# Nanobody Mutants Against a BON Domain-Containing Protein: Worked Problems

The target is a BON domain-containing protein from Dehalococcoidia bacterium, possibly one domain of it, and the binder is a nanobody.

Target sequence: MLEVEIRVMGHVNRDWSNMFGDLAITHKMDGSTTLSGSVRDQSELRGVLSALADLGLDLISVNTKTKSNANILHEGGD

Starting nanobody, the first current lead: EVQLVESGGGLVQPGGSLRLSCTTSTSLSNINLMGWYRQAPGKQRELVASIARSGRTGYADSMKGRFTISRDNARNTVFLEMNNLTTEDTAVYYCNAAILLPSGFFDQYWGQGTQVTVSS

Co-folded model of the target and the binder:
Amino acid sequence: MLEVEIRVMGHVNRDWSNMFGDLAITHKMDGSTTLSGSVRDQSELRGVLSALADLGLDLISVNTKTKSNANILHEGGD
Amino acid sequence: EVQLVESGGGLVQPGGSLRLSCTTSTSLSNINLMGWYRQAPGKQRELVASIARSGRTGYADSMKGRFTISRDNARNTVFLEMNNLTTEDTAVYYCNAAILLPSGFFDQYWGQGTQVTVSS
Repeated sequence: MLEVEIRVMGHVNRDWSNMFGDLAITHKMDGSTTLSGSVRDQSELRGVLSALADLGLDLISVNTKTKSNANILHEGGD
Repeated sequence: EVQLVESGGGLVQPGGSLRLSCTTSTSLSNINLMGWYRQAPGKQRELVASIARSGRTGYADSMKGRFTISRDNARNTVFLEMNNLTTEDTAVYYCNAAILLPSGFFDQYWGQGTQVTVSS
């Protein structure tokens, strides 16, 4: 499992979440969208990034947690 | 303004198949995401399938394996092939086009819908 946070410029419709690994979608006041949660592996991450690019959305950042064992609970997000 | 016209709905027996078509008034290359939604009586509209300009597809979990979305750029047409239909698939099916604006929001356009009725 990879813990990911992906930020894109634009408003990603929550109806489209299946295209994005069912990541949590948070809309920000600056017009950006944050997709956060867990993906299985690097292949799924790349698939999510490709889907966002297909929509024409500019990528702002991608952050991942590379720790393979820590009991990381990241339910504090919105 | 983008106009969408659905066709291919009708009455079909359980276990049967049906193919819906959605023709757009603009080139599919101008549309970032095409989608099929459905609304059954008394239920909220739900996304069934989507296809991006690149050809990348997405499906609602409950539809996986039975429904296939595809596109024909030359005819400005998107299809929904529906197989192994049950009475629970009875709904009005709507075509949707989403176009990214400079603002970062998507304009969405809807067809009038086509009725699919699964009944013995």

Residues are numbered sequentially along each chain. All structures here are modelled, and each effect comes from comparing how a structure prediction model scores the interfaces, not from any measurement.

## 1. F105V

Problem: F105 sits in CDR3 of the nanobody. What happens when the mutation F105V trades its aromatic ring for a small branched side chain?

Solution: The mutant is predicted to bind about as well as the current lead, which stays in place. F105 lies against the target's H11, whereas V105 only grazes it, and binder Y59 loses its backbone H-bond to N18. Contact with H11 is probably worth little here.

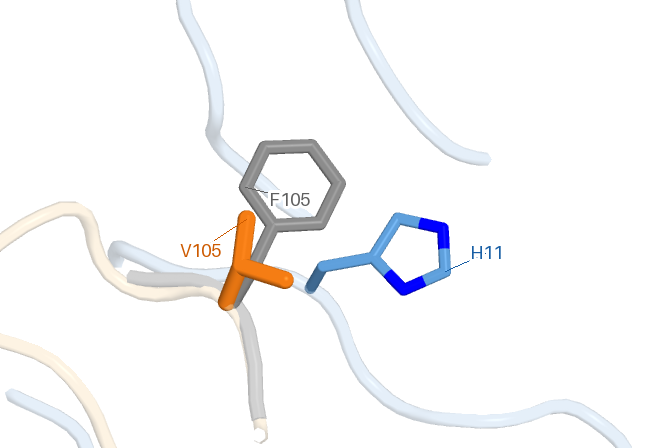
F105V beside the target's H11, with the old side chain in gray, the new one in orange and the target in blue. Dashes in these pictures mark polar contacts in a single prediction; the discussion ignores those that don't recur across predictions.

## 2. R56S

Problem: R56, in CDR2, is long and positively charged. Can the short, neutral serine of R56S replace it?

Solution: Predicted binding barely changes, and the current lead is kept. R56 rests on the target's S50 and A51 and forms a salt bridge with D54. S56 gives up all of that but makes an H-bond to D54, which may offset the loss.

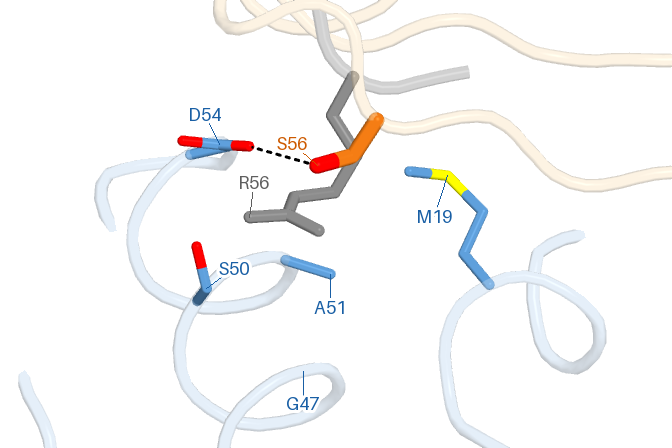
R56S, shown with the target's M19, G47, S50, A51 and D54.

## 3. F105W

Problem: Back at position 105, F105W installs a larger aromatic side chain. Does extra size count?

Solution: It makes no real difference in the prediction, so the current lead stands. W105 lies against the target's H11 just as F105 does. The added bulk reaches no new target residue, which fits the flat result.

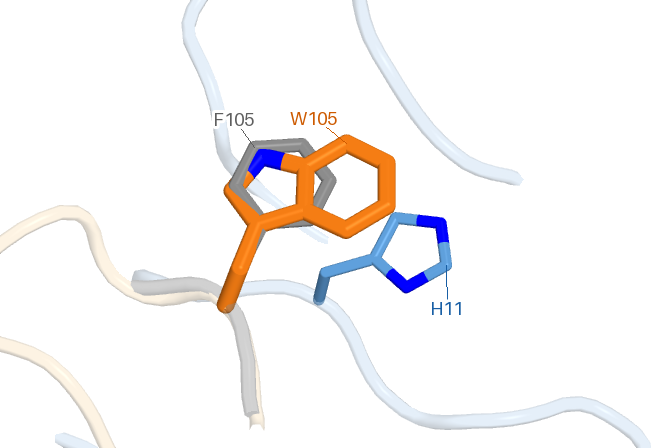
F105W and the target's H11.

## 4. L33I and L100M

Problem: This mutant pairs L33I in CDR1 with L100M in CDR3. Both mutations keep a nonpolar side chain. Is the pair a safe exchange?

Solution: The pair is expected to hurt binding badly, and it is not carried forward. Yet I33 still touches the target's W16, M19 and L55, and M100 still covers G56 and L57. Binder Y37 even gains an H-bond to D15. The contacts do not explain the drop, nor do they show which mutation causes it.

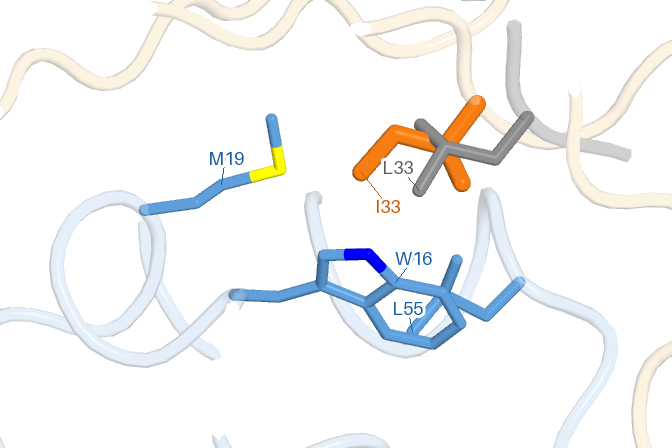
L33I, with the target's W16, M19 and L55.

## 5. G58N and F105T

Problem: G58 in CDR2 has no side chain to offer. G58N supplies a polar one, while F105T shrinks the CDR3 position already tested. What is the net effect?

Solution: The mutant comes out level with the current lead, which remains. N58 gains an H-bond to the target's N18 and lies against M19, where G58 makes only slight contact. T105 loses most of its hold on H11. Gain and loss may cancel, though the two mutations are not separated.

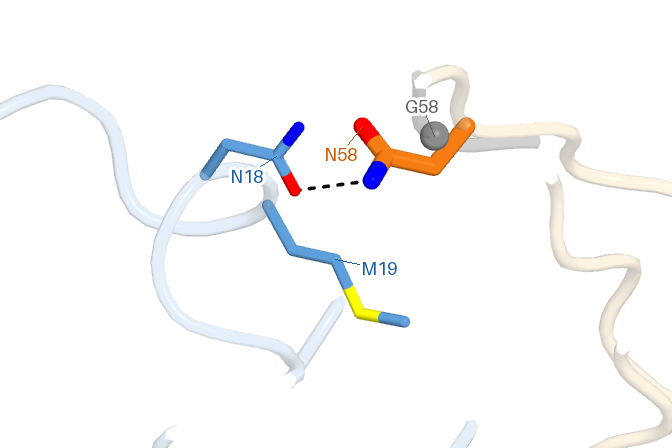
G58N near the target's N18 and M19.

## 6. R56G and G58D

Problem: In CDR2, R56G removes a positive side chain and G58D adds a negative one. How does the target respond?

Solution: This mutant falls far behind in the prediction, and the current lead is retained. The model cannot place it reliably, so its new contacts cannot be read. The lead's R56 pairs with the target's acidic D54; a new acid at 58 may be unwelcome on that side. Since R56S alone costs almost nothing, lost charge at 56 is a weaker explanation.

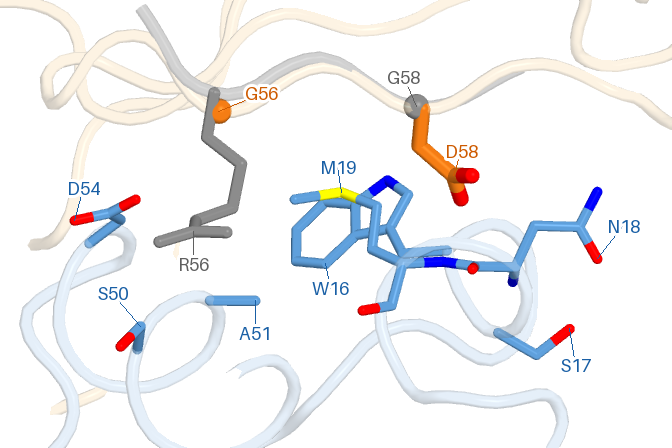
R56G and G58D, laid onto the earlier design's pose, with the target's W16, S17, N18, M19, S50, A51 and D54.

## 7. T57S and G104N

Problem: T57S trims a CDR2 side chain by one methyl group, and G104N gives a CDR3 glycine a polar side chain. Does either site have something to gain?

Solution: Together they are predicted to improve binding, and the mutant becomes the current lead. Position 57 has no lasting target contact before or after. N104 keeps the backbone H-bond that G104 makes with the target's H11, and its side chain adds contact with M9 and G10. That points to G104N as the likelier source, without proving it.

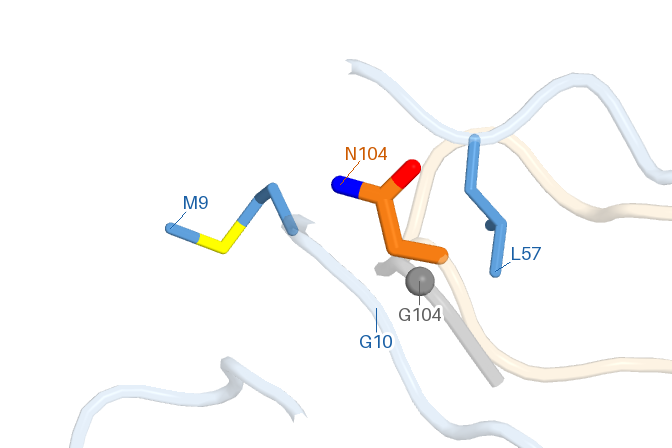
G104N and the target's M9, G10 and L57.

## 8. N104V and F105N

Problem: N104V makes the new CDR3 side chain nonpolar, and F105N makes its neighbor polar. Is this reversal tolerated?

Solution: It is expected to hurt binding, so the current lead holds. V104 matches N104 contact for contact, touching the target's M9 and G10 and keeping the backbone H-bond with H11. N105 loses most of F105's contact with H11, but so do V105 and T105, in mutants that score level. The contacts leave the decline unexplained.

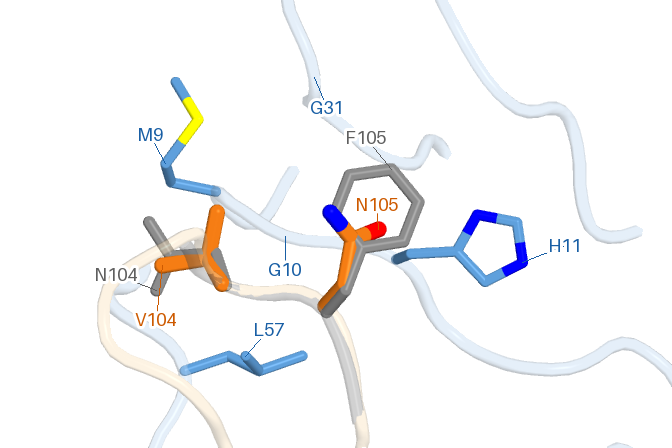
N104V and F105N, with the target's M9, G10, H11, G31 and L57.

## 9. S54T and F106L

Problem: S54T adds a methyl group in CDR2, and F106L swaps a CDR3 aromatic for a smaller nonpolar side chain. Do these close relatives suffice?

Solution: They come out far behind in the prediction, and neither is kept. The whole pose shifts. S54's H-bond to the target's D54 disappears, L106 loses F106's contact with L57, and binder L33 and L47 come away from W16. Leucine lacks the flat ring of phenylalanine and may cover W16 less well, but S54T shares the blame.

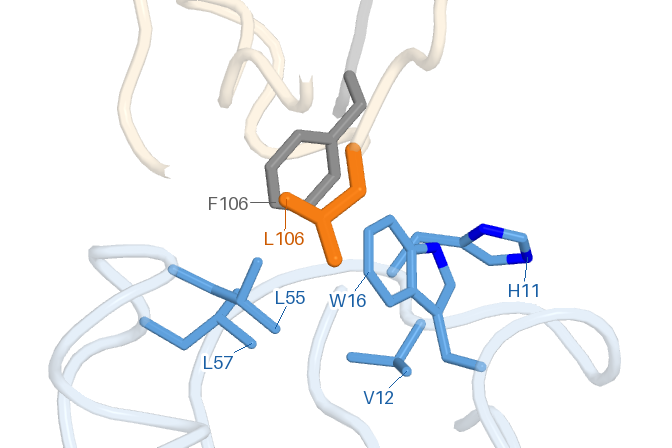
F106L, shown with the target's H11, V12, W16, L55 and L57.

## 10. R53K and F106L

Problem: F106L returns, now beside R53K, a CDR2 mutation that preserves positive charge. Does the different partner rescue it?

Solution: No: binding is predicted to be strongly impaired, and the current lead survives. The model gives no trustworthy placement, so only the old contacts can be read. R53 merely brushes the target's D54, while F106 covers W16, L55 and L57. Loss of the aromatic ring is again a plausible cause, still not an isolated one.

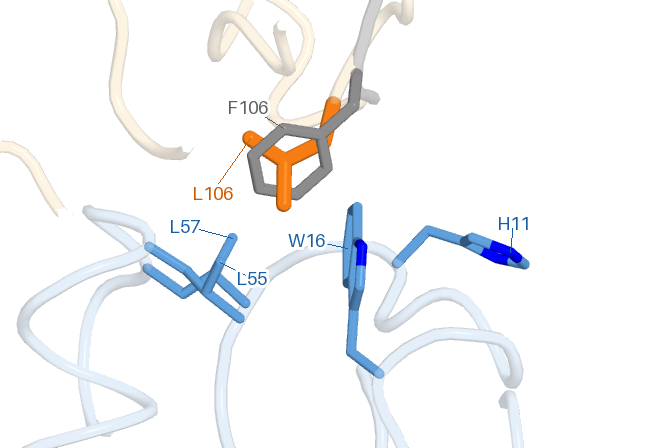
F106L near the target's H11, W16, L55 and L57.

## 11. G58A

Problem: G58A adds a single methyl group in CDR2. Is that enough to matter?

Solution: On its own it is predicted to change almost nothing, so the current lead is unchanged. A58 makes firmer contact with the target's M19 than G58 does, but binder L47 loses its contact with W16. The small nonpolar gain may be offset by that loss.

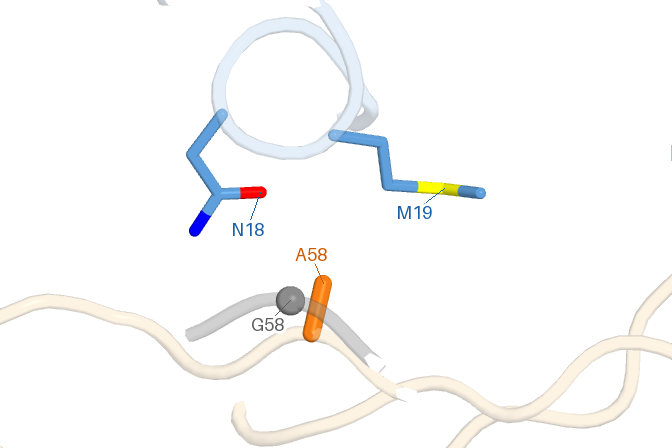
G58A beside the target's N18 and M19.

## 12. R53L and N104S

Problem: R53L removes a positive charge from CDR2, and N104S shortens a CDR3 side chain while leaving it polar. What does the pair do?

Solution: The mutant comes out behind in the prediction and is dropped. L53 loses the slight contact R53 has with the target's D54. S104 keeps the backbone H-bond with H11 but no longer reaches M9 and G10, probably because serine is shorter. Either loss could contribute.

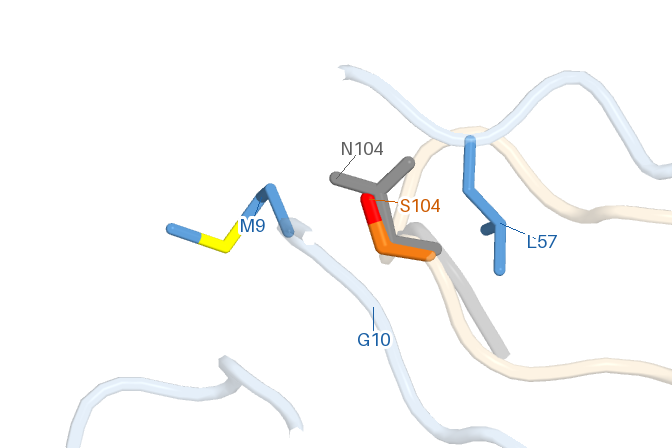
N104S with the target's M9, G10 and L57.

## 13. S54T and G58R

Problem: S54T comes back with G58R, which places a long, positive side chain in CDR2 near an acidic target residue. Does the new charge pay?

Solution: The mutant is expected to hurt binding severely, and the current lead stays. R58 does form a salt bridge with the target's D54 and touches M19 and A51, while T54 keeps its H-bond to D54. But R56 loses A51, L47 loses W16 and Y59 loses its backbone H-bond to N18. So large a side chain may crowd its neighbors.

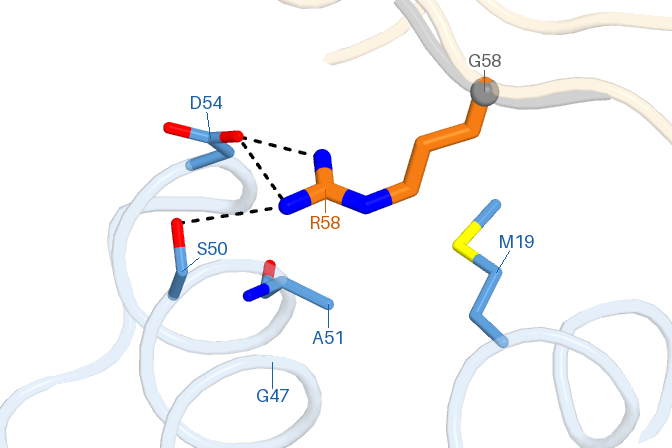
G58R, with the old binder laid onto the new pose, and the target's M19, G47, S50, A51 and D54.

## 14. F105Y

Problem: F105Y keeps the ring in CDR3 and adds a hydroxyl group. Does the polar group find a use?

Solution: Apparently not, as predicted binding is about the same and the current lead remains. Y105 lies against the target's H11 as F105 does, with no H-bond gained.

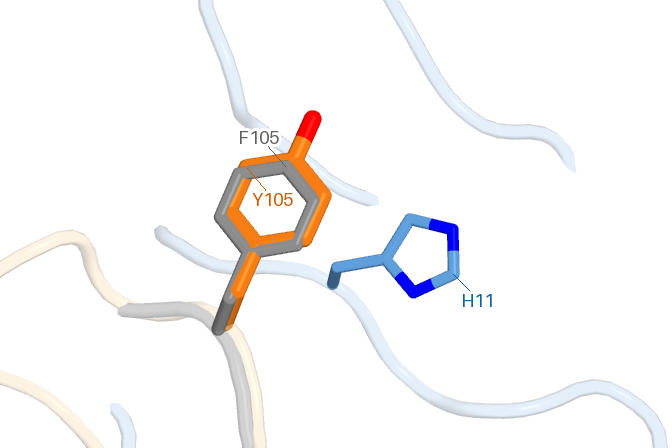
F105Y and the target's H11.

## 15. S103N

Problem: S103N enlarges a polar CDR3 side chain. Can it reach the target?

Solution: The prediction shows no meaningful shift, and the mutation is not adopted. Neither S103 nor N103 keeps a lasting contact with the target, which fits the result.

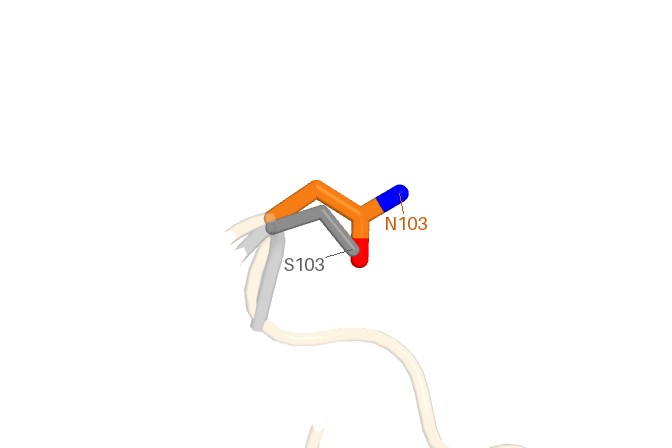
S103N, with no target residue close enough to be drawn.

## 16. A52L

Problem: A52, in CDR2, is small and nonpolar. What does the longer side chain of A52L do?

Solution: This single mutation is predicted to improve binding, and it gives a new current lead. A52 touches only the target's D54; L52 also reaches M19, A51 and L55. Binder L33 loses M19 in exchange. The larger nonpolar surface against M19 and L55 is a likely reason for the gain.

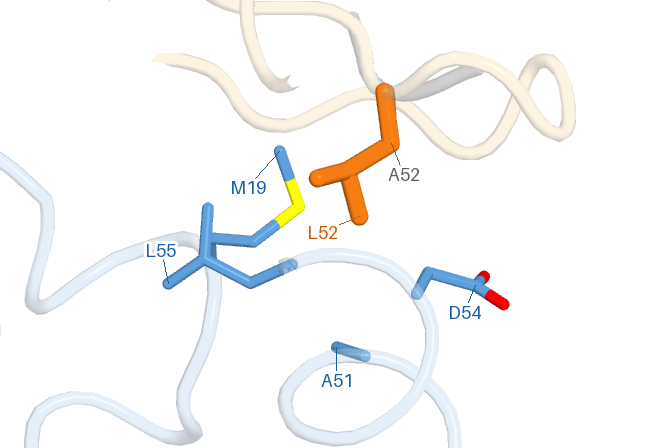
A52L among the target's M19, A51, D54 and L55.

## 17. G58A and I99R

Problem: G58A reappears beside L52, joined by I99R, which puts a positive charge in CDR3. Does the combination add anything?

Solution: It comes out ahead in the prediction and becomes the current lead. A58 now rests on the target's N18 and M19, while L33 loses L55. R99, like I99, has no lasting target contact. G58A alone is neutral in an earlier lead, so the gain may need I99R or L52, and the contacts do not settle which.

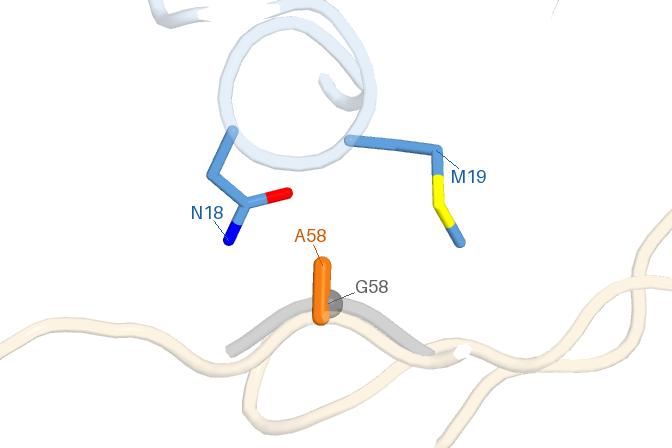
G58A near the target's N18 and M19.

## 18. I51P and A58S

Problem: Both mutations fall in CDR2: I51P introduces a rigid proline, and A58S a small polar side chain. Can the loop accept them?

Solution: Binding is predicted to be greatly impaired, and the current lead is kept. P51 loses I51's faint contact with the target's M19, S58 loses N18, and L47 loses W16, although L33 regains M19 and L55. Proline's rigidity may disturb the loop, but the pair leaves this untested.

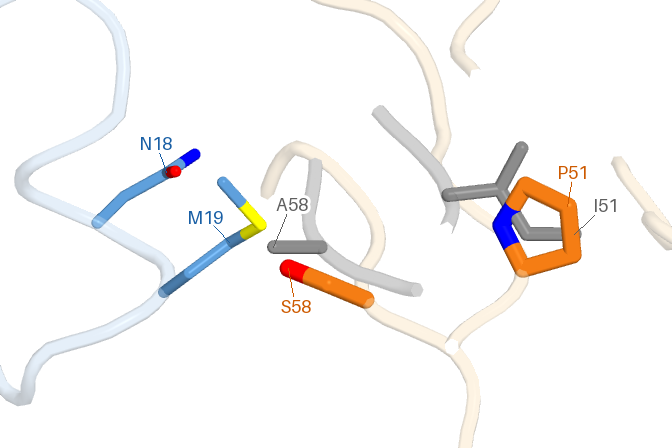
I51P and A58S, with the target's N18 and M19.

## 19. R53P and F106L

Problem: F106L is tried beside R53P, which replaces a charged CDR2 side chain with a rigid nonpolar one. How does this pair fare?

Solution: It is expected to hurt, and the current lead stands. R53's side chain makes an H-bond to the backbone of the target's D54; P53 touches D54 but cannot make that bond. L106 keeps contact with W16, L55 and L57, so any cost at 106 would lie in the quality of the contact, not its reach.

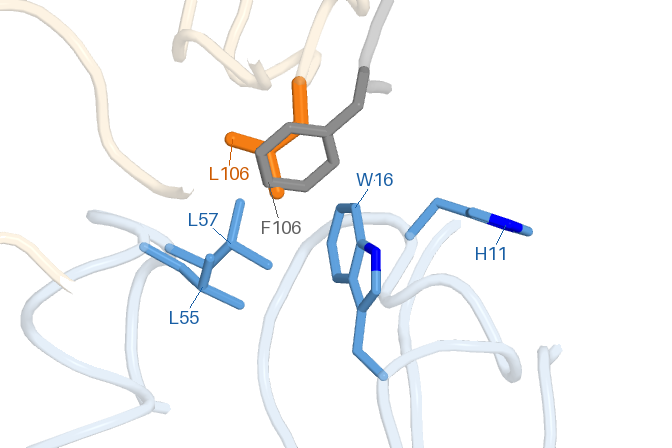
F106L and the target's H11, W16, L55 and L57.

## The best design and what the target wants

The best design overall is the G58A and I99R mutant, which also carries A52L, T57S and G104N. It is predicted to bind far better than the starting nanobody, though whether it binds at all is unknown.

Final sequence: EVQLVESGGGLVQPGGSLRLSCTTSTSLSNINLMGWYRQAPGKQRELVASILRSGRSAYADSMKGRFTISRDNARNTVFLEMNNLTTEDTAVYYCNAARLLPSNFFDQYWGQGTQVTVSS

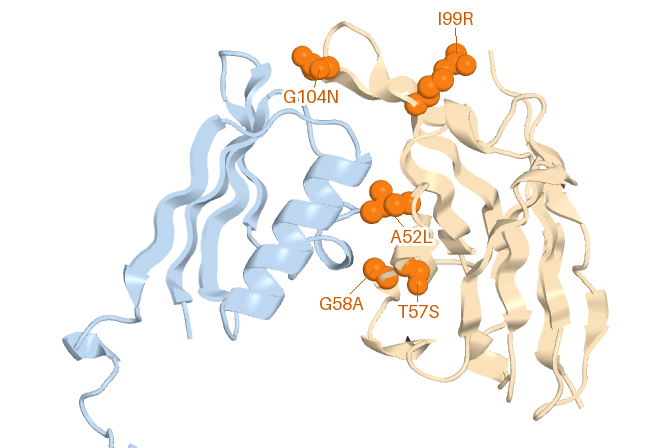
The whole final complex, with the target in pale blue, the binder in pale orange and the side chains that differ from the start as orange spheres.

The predictions favor a nonpolar core around the target's W16, M19, L55 and L57. F106 is best left aromatic: every mutant with F106L does worse, though always alongside another mutation. Position 52 wants a larger nonpolar side chain, the clearest lesson because A52L is tested alone. L33 and L100 also serve this core, and changing both together costs a great deal for reasons the contacts do not show.

Around the core, polar groups help. Asparagine suits position 104, near M9 and G10, and the replacements tried there do worse, each in a pair. R53 and S54 are worth keeping for their H-bonds to D54, with the same caution. Position 56 accepts serine in place of arginine.

Position 58 favors something small such as alanine; aspartate and arginine there accompany steep losses, again in pairs. Proline at 51 is best avoided on similar evidence. Position 105 tolerates valine, tryptophan and tyrosine, so effort is better spent elsewhere.